# Substitutions in an antibody Fv against a DUF1844 protein

The target is a DUF1844 domain-containing protein from Desulfovibrionales.

Target sequence, possibly a single domain: MSEDGQDDLKCVCSDLPQLDFGTFVLSMSSSALVHLGDVPEPESGRIVKNIPAAKQTIDILCMLESKTRGNLTDQESRLLRDMLFELRMKYVQHTD

Starting Fv, with heavy (HC) and light (LC) chains each numbered sequentially: VH: EVQLQQSGPELVKPGASVKVSCKASGYNFTVNYMYWVKQSHGKSLEWIGYILPFFGLTSYNQKFKGKATLTVDKSSSTAFMHLNSLTSEDSAVYYCARAESLRIGGMDYWGQGTSVTVSS VL: DIVLTQSPASLAVSLGQRATISCKASQSLKYDDDDLLNWYQQKPGQPPKLLIYAASSLASAIPARFSGSGSGTDFTLNIHPVQEEDAATYYCQQTRGSPRTFGGGTKLEIK

A model of the two together, with the target as the first chain:
């Protein structure tokens, strides 16, 4: 088992909860919605807008869509495109 | 087989609240969108909002923000719509409907509808 | 809001003939390569039933006599040949903008 800390760290990381791509996309989308003020901040329960952070999160999802093209299941691709679609619409509503 | 079973008719007084339920079966409840739609007598359909049960992620038609609240109970695969401060304008049939995508495709399975009547 | 205007408000069509229903949007419904318009059928006392999605894609288990066409702002639902069970109200719906909106409906009667 233990020889180099690198291999041992990978084994320890396997004990962490599995994160699939769909769950990751939803988590990022929720973060963007919090920054847009559409969802309360989890810790405080308050609406706290941070439009630049929302844009940054949306841009990250856009980059992921591009980098993952051709490598997603149909369900993963639909989810990512759906969330980008919804987030872009909401972003425009908050920047007018 | 996909099924959406809604709660029964509601007759209520102005100012009251109602909670309409929509029990889902035959598909993966947590990763599919649940839409809520209003249809007033003899009129077209109005989109109220959707919920994605996985995170309880909601989006509302601004017209219904403050009027409707969408929630889910993932353990029972049941979606809920709470309508508050009811007036005669809220009298309608309310539908739940499933969609696999927010963008492409439509509401492919619908509940049977729940009639809400607000009268004094 | 994106307004969807359906025409005609009602029509009567002989059995076996063609029914043509129009839906016009106040803004383009195009997103990427898709037109985000759906068609539903609703019979009295029943929920709506999805017929067409993405302007022209036939929903599961829907007969091929239903077809959708159009792009951008102008869309058409065609039913040919019309059968007795097609007597219903038909609604277009857009998912391009928020809120999602429906047309006012078109009632089809069979003569």
């Amino acid at each position: 088992m233990s020889e180099d800390g690198q291999d041992d760290l990978k084994c320890v990381c396997s004990d962490l909860p599995q994160l699939d791509f769909g769950t990751f996309v939803l988590s990022m989308s929720s973060s963007a919605l919090v920054h847009l003020g559409d969802v309360p901040e989890p810790e405080s329960g308050r609406i706290v807008k941070n439009i630049p952070a929302a844009k940054q999160t949306i841009d990250i999802l856009c980059m992921l869509e591009s980098k993952t093209r051709g490598n997603l299941t149909d369900q993963e691709s639909r989810l990512l495109r759906d969330m980008l679609f919804e987030l872009r619409m909401k972003y425009v509503q908050h920047t007018d | 087989e996909v099924q959406l079973q809604q709660s029964g008719p509601e007759l209520v007084k102005p100012g009251a609240s109602v909670k309409v339920s929509c029990k889902a079966s035959g598909y993966n409840f947590t990763v599919n969108y649940m839409y809520w739609v209003k249809q007033s007598h003899g009129k077209s359909l109005e989109w109220i909002g959707y919920i994605l049960p996985f995170f309880g992620l909601t989006s509302y038609n601004q017209k219904f923000k403050g009027k409707a609240t969408l929630t889910v109970d993932k353990s029972s695969s049941t979606a809920f719509m709470h309508l508050n401060s009811l007036t005669s304008e809220d009298s309608a049939v309310y539908y739940c409907a499933r969609a696999e995508s927010l963008r492409i495709g439509g509401m492919d399975y619908w509940g049977q509808g729940t009639s809400v009547t607000v009268s004094s | 809001d994106i307004v969807l205007t359906q025409s005609p408000a009602s029509l009567a069509v002989s059995l076996g003939q063609r029914a043509t229903i129009s839906c016009k949007a106040s803004q383009s419904l195009k997103y990427d390569d898709d037109d985000l318009l759906n068609w539903y059928q609703q019979k009295p006392g029943q929920p709506p039933k999805l017929l067409i999605y993405a302007a022209s894609s036939l929903a599961s288990a829907i007969p091929a006599r239903f077809s959708g066409s159009g792009s951008g702002t102008d869309f058409t639902l065609n039913i040919h040949p019309v059968q007795e069970e097609d007597a219903a109200t038909y609604y277009c719906q857009q998912t391009r903008g928020s809120p999602r909106t429906f047309g006012g409906g078109t009632k089809l009667e069979i003569k």

All structures and binding effects described here are predicted by computation rather than measured in a laboratory.

## HC S59K and LC G97I

In the starting design, the first incumbent, HC S59 in CDR-H2 hydrogen-bonds to target E86 and K90, while LC G97 in CDR-L3 grazes target M89. Owing to these substitutions, the modelled complex weakens greatly. The candidate cannot be placed reliably, so its contacts offer no explanation. Lysine might repel target K90, or isoleucine might crowd a loop suited to glycine.

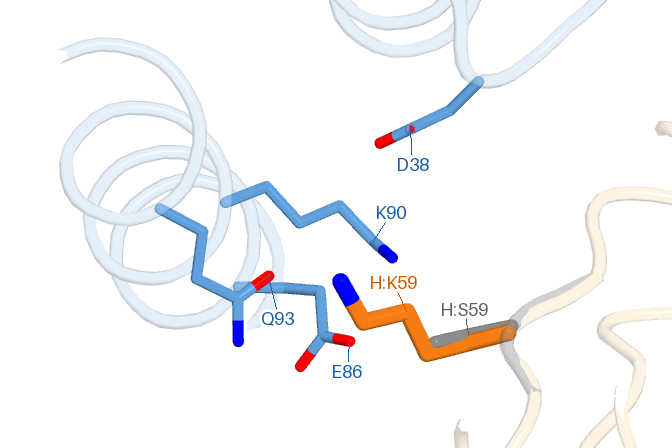
HC S59K overlaid on the incumbent's pose near target D38, E86, K90 and Q93, with the old side chain gray, the new orange and target residues blue. These views use one predicted model apiece and draw its polar contacts as dashes; the discussion ignores those that don't recur across predictions.

## HC V31D/L57W

HC V31 in CDR-H1 has no stable partner, and HC L57 in CDR-H2 rests against target L33. It would seem that these substitutions leave predicted affinity higher, and the candidate becomes the incumbent. HC W57 spans target S29, L33 and M83, HC D31 brushes target Q75, and HC S101 now meets target R78. The indole plausibly covers more nonpolar surface than leucine, although the aspartate may also contribute.

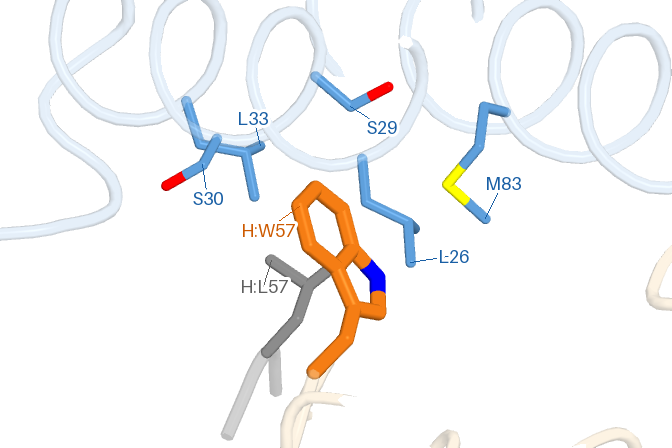
HC L57W beside target L26, S29, S30, L33 and M83.

## HC S101P/L102R

Both CDR-H3 residues hydrogen-bond to target D82, HC L102 through its backbone. HC S101 also contacts target R78, and the leucine lies against target D82 and E86. If these substitutions are introduced, the predicted verdict is severe impairment. No dependable binding mode emerges. Proline removes a hydroxyl and constrains the loop, while arginine may fit the leucine's space poorly despite the neighbouring acids.

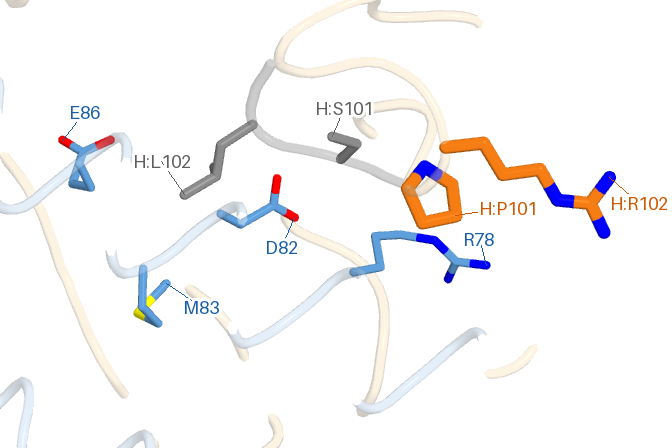
HC S101P/L102R overlaid on the incumbent's pose near target R78, D82, M83 and E86.

## HC D31E and LC Y31V

HC D31 skims target Q75, whereas LC Y31 in CDR-L1 lies against target F85 and hydrogen-bonds to R88. Owing to this pair, the computed complex weakens. HC E31 contacts Q75 more fully, but LC V31 has no lasting partner, and HC R103 loses its salt bridge to target D82. Valine is probably too short to replace the aromatic ring.

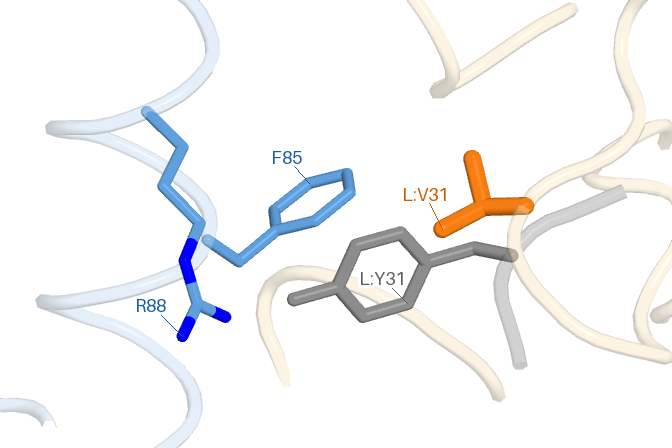
LC Y31V beside target F85 and R88.

## HC F55Y and LC T95V

HC F55 in CDR-H2 sits against target T23 and L26, and LC T95 in CDR-L3 grazes target F85. It would seem that these substitutions leave predicted affinity much higher, and both pass into the new incumbent. HC Y55 additionally reaches target G22 and L79, while LC V95 brushes F85 and M89. HC K65 gains a hydrogen bond to the target D38 backbone, although some contacts elsewhere lapse. The tyrosine's wider reach is a plausible cause, but its effect is not isolated.

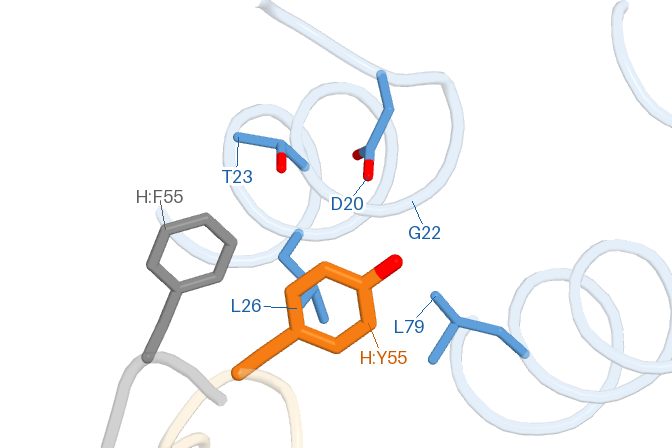
HC F55Y beside target D20, G22, T23, L26 and L79.

## HC E100L and LC V95I

HC E100 in CDR-H3 lightly contacts target R78 and D82, as LC V95 does target F85 and M89. If these substitutions are introduced, essentially no change in binding is expected, and the incumbent stands. HC L100 hydrogen-bonds to R78 through its backbone, which requires no particular side chain, and LC I95 remains marginal. Both positions appear to tolerate some variation.

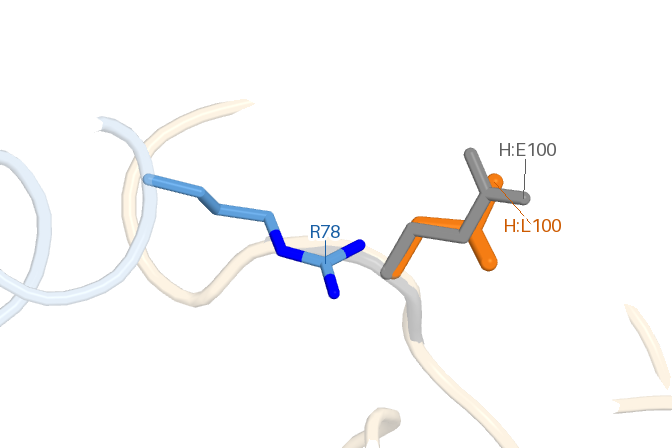
HC E100L beside target R78.

## HC Y33H/L102S

HC Y33 in CDR-H1 rests against and hydrogen-bonds to target D82, while HC L102 engages target D82 and E86. Owing to these substitutions, the modelled complex weakens sharply. HC H33 stays against D82 without the hydrogen bond, HC S102 makes no persistent contact, and HC Y50 loses its bond to E86. The smaller side chains probably leave this central patch underfilled.

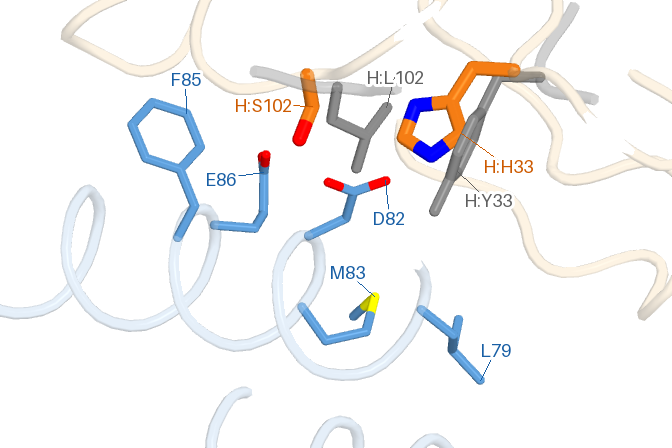
HC Y33H/L102S beside target L79, D82, M83, F85 and E86.

## HC R103T and LC Y31D

HC R103 in CDR-H3 contacts target F85, close to the like-charged target R81, and LC Y31 lies against target F85 and R88. It would seem that this pair leaves predicted affinity far lower. Both new residues still touch F85, but LC D31 misses R88, and the hydrogen bonds from HC Y50 and HC K65 disappear. Any relief of repulsion is apparently outweighed by the loss of large side chains around F85.

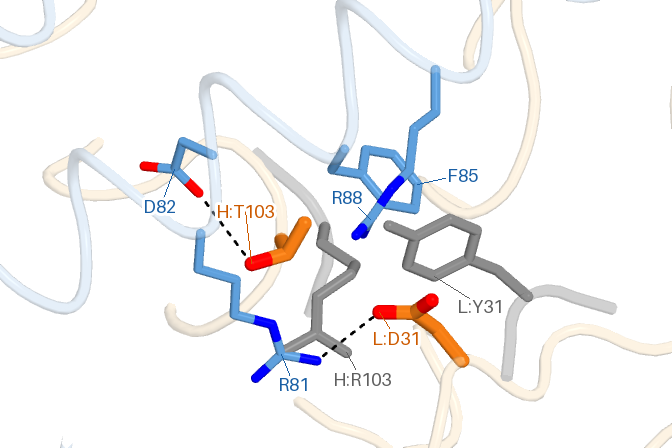
HC R103T and LC Y31D beside target R81, D82, F85 and R88.

## LC Y31D/R100S

LC Y31 contacts target F85 and R88, while LC R100 in CDR-L3 forms a salt bridge with target E86. If these substitutions are introduced, the computed verdict is major impairment. The aspartate again touches only F85, the serine finds no partner, and HC L102 parts from E86. Removing that glutamate's counter-charge probably compounds the loss of the ring.

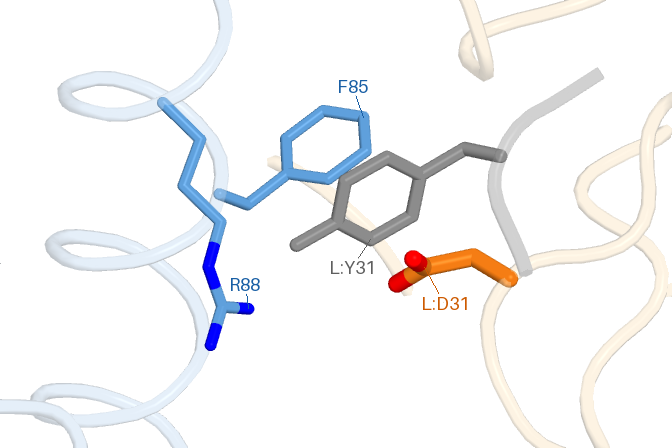
LC Y31D beside target F85 and R88.

## HC E100S and LC Y31R

HC E100 skirts target R78 and D82, and LC Y31 meets target F85 and R88. Owing to this pair, the predicted complex weakens greatly. HC S100 keeps the same faint contacts, whereas LC R31 leaves F85 and brings its positive charge against R88. Repulsion and lost aromatic packing make the arginine the likelier cause.

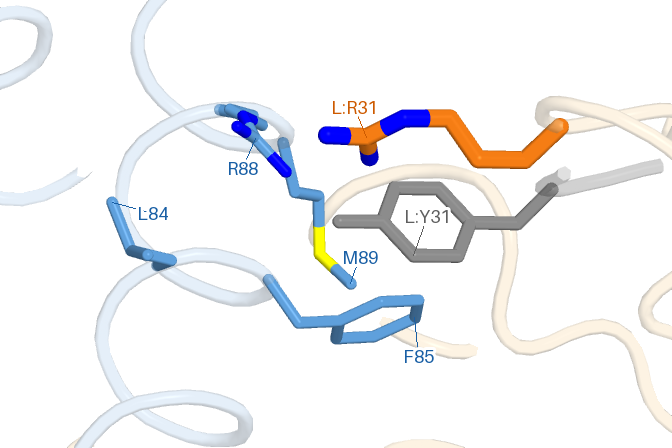
LC Y31R beside target L84, F85, R88 and M89.

## HC F54L/L102F

HC F54 in CDR-H2 now only grazes target D20, while HC L102 occupies its place against target D82 and E86. It would seem that these substitutions leave modelled affinity lower. HC F102 keeps the leucine's contacts and adds target F85 and M89, while HC L54 brushes target Q75 and HC D31 loses its packing there. The contacts do not readily explain the decline, although the ring may fit awkwardly.

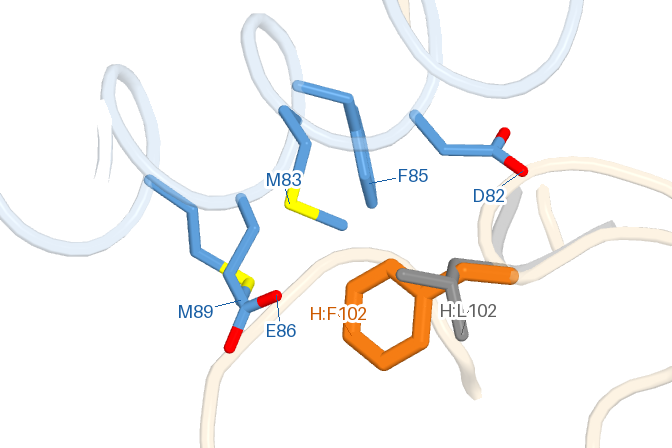
HC L102F beside target D82, M83, F85, E86 and M89.

## HC L102G and LC Y31W

HC L102 lies against target D82 and E86, and LC Y31 against target F85 and R88. If these substitutions are introduced, severe impairment of binding is predicted. The candidate's position on the target is too uncertain to interpret. Glycine presumably leaves a cavity and loosens CDR-H3, so the result says little about tryptophan by itself.

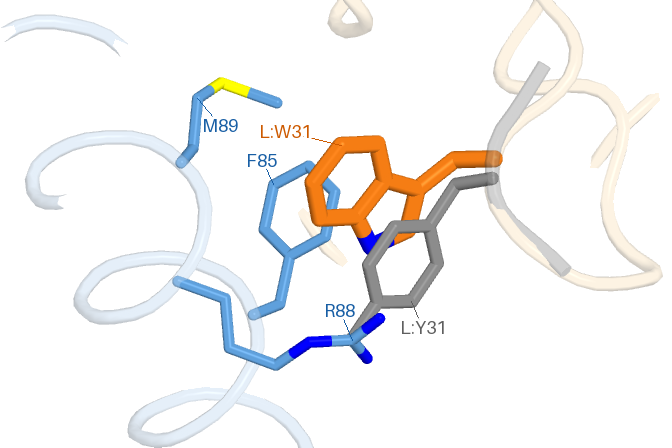
LC Y31W beside target F85, R88 and M89.

## HC S101A and LC R96K

HC S101 hydrogen-bonds to target D82, and LC R96 in CDR-L3 skims target F85 and M89. Owing to these substitutions, the computed complex weakens. LC K96 settles against M89, but alanine cannot supply the hydroxyl bond, and HC Y50 loses its bond to target E86. Poorer hydrogen bonding to the target's acids is the probable cost.

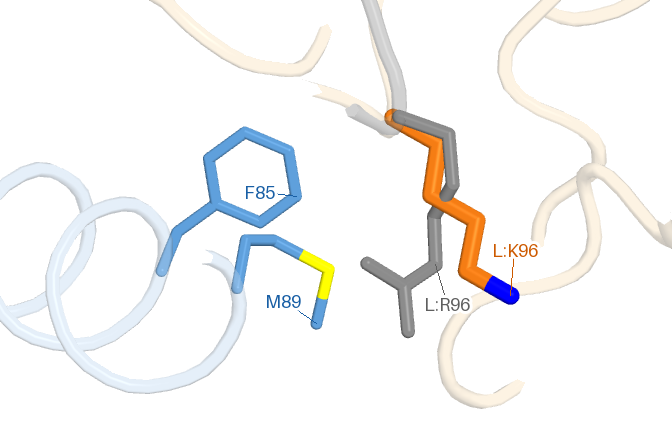
LC R96K beside target F85 and M89.

## HC L52Y/F54Q

In CDR-H2, HC L52 only brushes target L79, and HC F54 target D20. It would seem that these substitutions leave predicted affinity higher, and the candidate becomes the incumbent. HC Y52 rests against L79 and hydrogen-bonds to target Q75, which HC Q54 lightly touches. Tyrosine suits this mixed surface, and glutamine may suit a polar edge better than an underused phenyl ring.

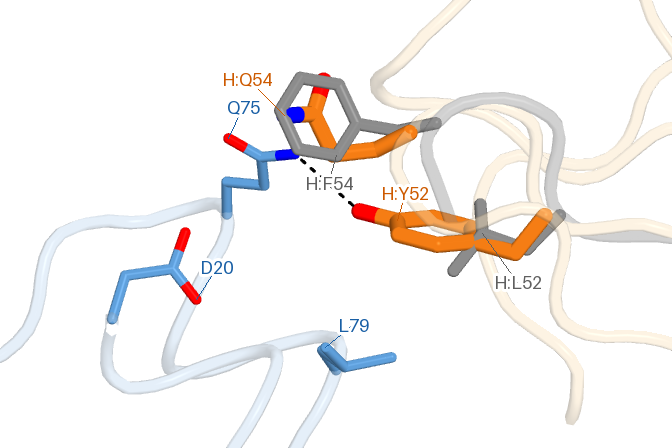
HC L52Y/F54Q beside target D20, Q75 and L79.

## HC Y52L/W57F

HC Y52 engages target Q75 and L79, while HC W57 covers target L26, S29, S30, L33 and M83. If these substitutions are introduced, the expected verdict for binding is impairment. Leucine loses the Q75 bond, phenylalanine no longer reaches S29 or S30, and HC Y55 shifts from target D20 and L79 toward T23. The smaller residues probably cover this face less completely.

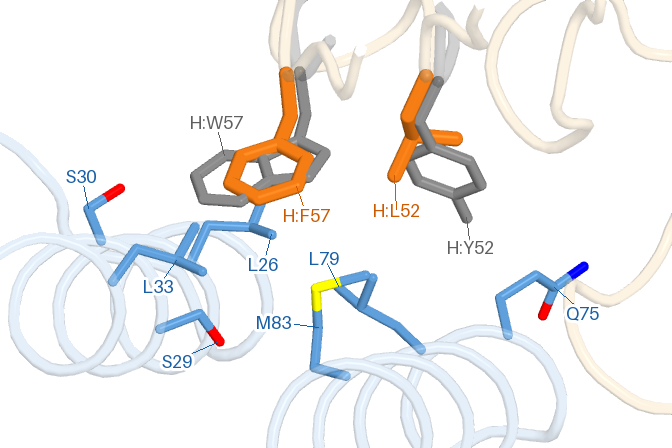
HC Y52L/W57F beside target L26, S29, S30, L33, Q75, L79 and M83.

## HC S59G and LC R100K

HC S59 now merely grazes target E86, with which LC R100 forms its salt bridge. With these substitutions, the modelled complex stays about as strong as before, and the incumbent is retained. Glycine makes no stable contact, but lysine preserves the bridge. Positive charge therefore seems to matter more here than arginine's particular shape.

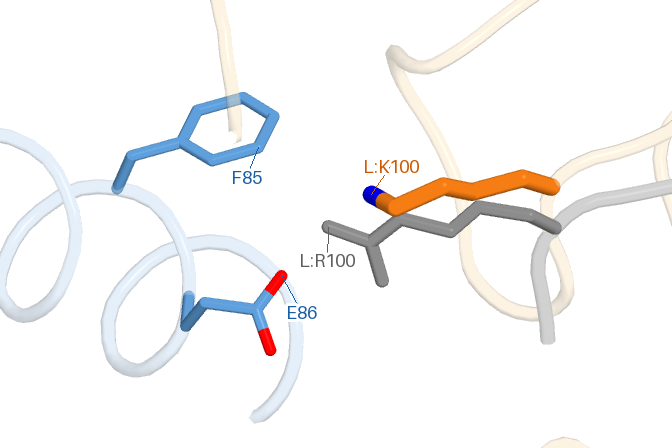
LC R100K beside target F85 and E86.

## HC D31E/Y52L

HC D31 and HC Y52 both hydrogen-bond to target Q75. The aspartate's backbone also bonds to target R78, and the tyrosine contacts target L79. It would seem that these substitutions leave predicted affinity roughly where it was, so neither is kept. The hydrogen bonds vanish, although HC E31 still touches Q75 and HC L52 grazes L79. HC Q54 now bonds to Q75, perhaps compensating. This suggests that HC W57F and LC Y31V, which earlier accompanied these substitutions, were the costlier changes.

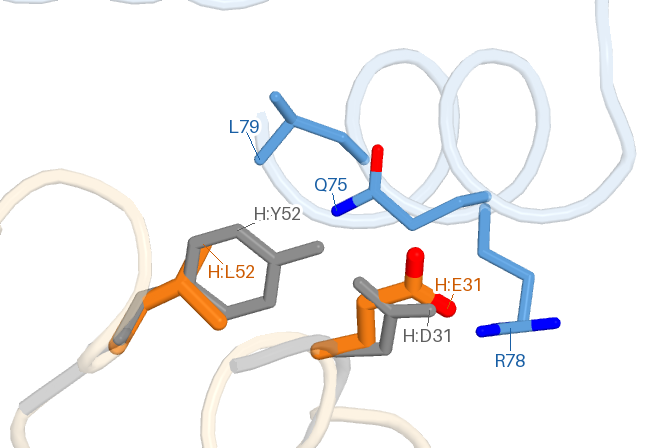
HC D31E/Y52L beside target Q75, R78 and L79.

## The resulting design

The best design overall carries HC V31D/L52Y/F54Q/F55Y/L57W and LC T95V. It is predicted to bind far better than the starting Fv, with a confidently modelled interface.

Final sequence: VH: EVQLQQSGPELVKPGASVKVSCKASGYNFTDNYMYWVKQSHGKSLEWIGYIYPQYGWTSYNQKFKGKATLTVDKSSSTAFMHLNSLTSEDSAVYYCARAESLRIGGMDYWGQGTSVTVSS VL: DIVLTQSPASLAVSLGQRATISCKASQSLKYDDDDLLNWYQQKPGQPPKLLIYAASSLASAIPARFSGSGSGTDFTLNIHPVQEEDAATYYCQQVRGSPRTFGGGTKLEIK

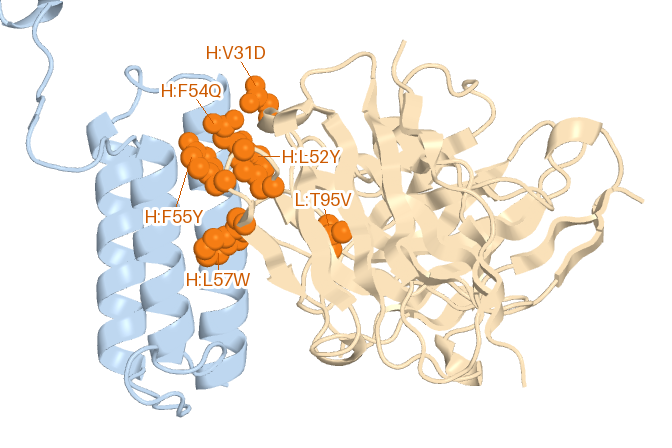
The whole final complex, with the target pale blue, the binder pale orange and side chains that differ from the start as orange spheres.

## What the target asks of a binder

Because substitutions come in pairs, individual preferences remain inferences. Around target D82 and E86, the predictions favor hydroxyl donors at HC Y33, HC Y50 and HC S101, leucine at HC 102, and arginine or lysine at LC 100. Target F85 and R88 are best served by tyrosine at LC 31, with LC L36 and HC R103 also against F85.

The predicted gains come mainly with larger or more polar aromatics in CDR-H2: HC W57 across target L26, L33 and M83, and HC Y55 between target D20, L26 and L79. Target Q75 appears to want a hydrogen-bond partner, which HC D31, HC Y52 or HC Q54 can supply.

The predictions disfavor replacing HC L102 or LC Y31, removing the hydroxyl at HC 101 or the charge at LC 100, shrinking HC W57, and placing positive charge near target R88 or possibly K90. Added contacts alone do not ensure a predicted gain.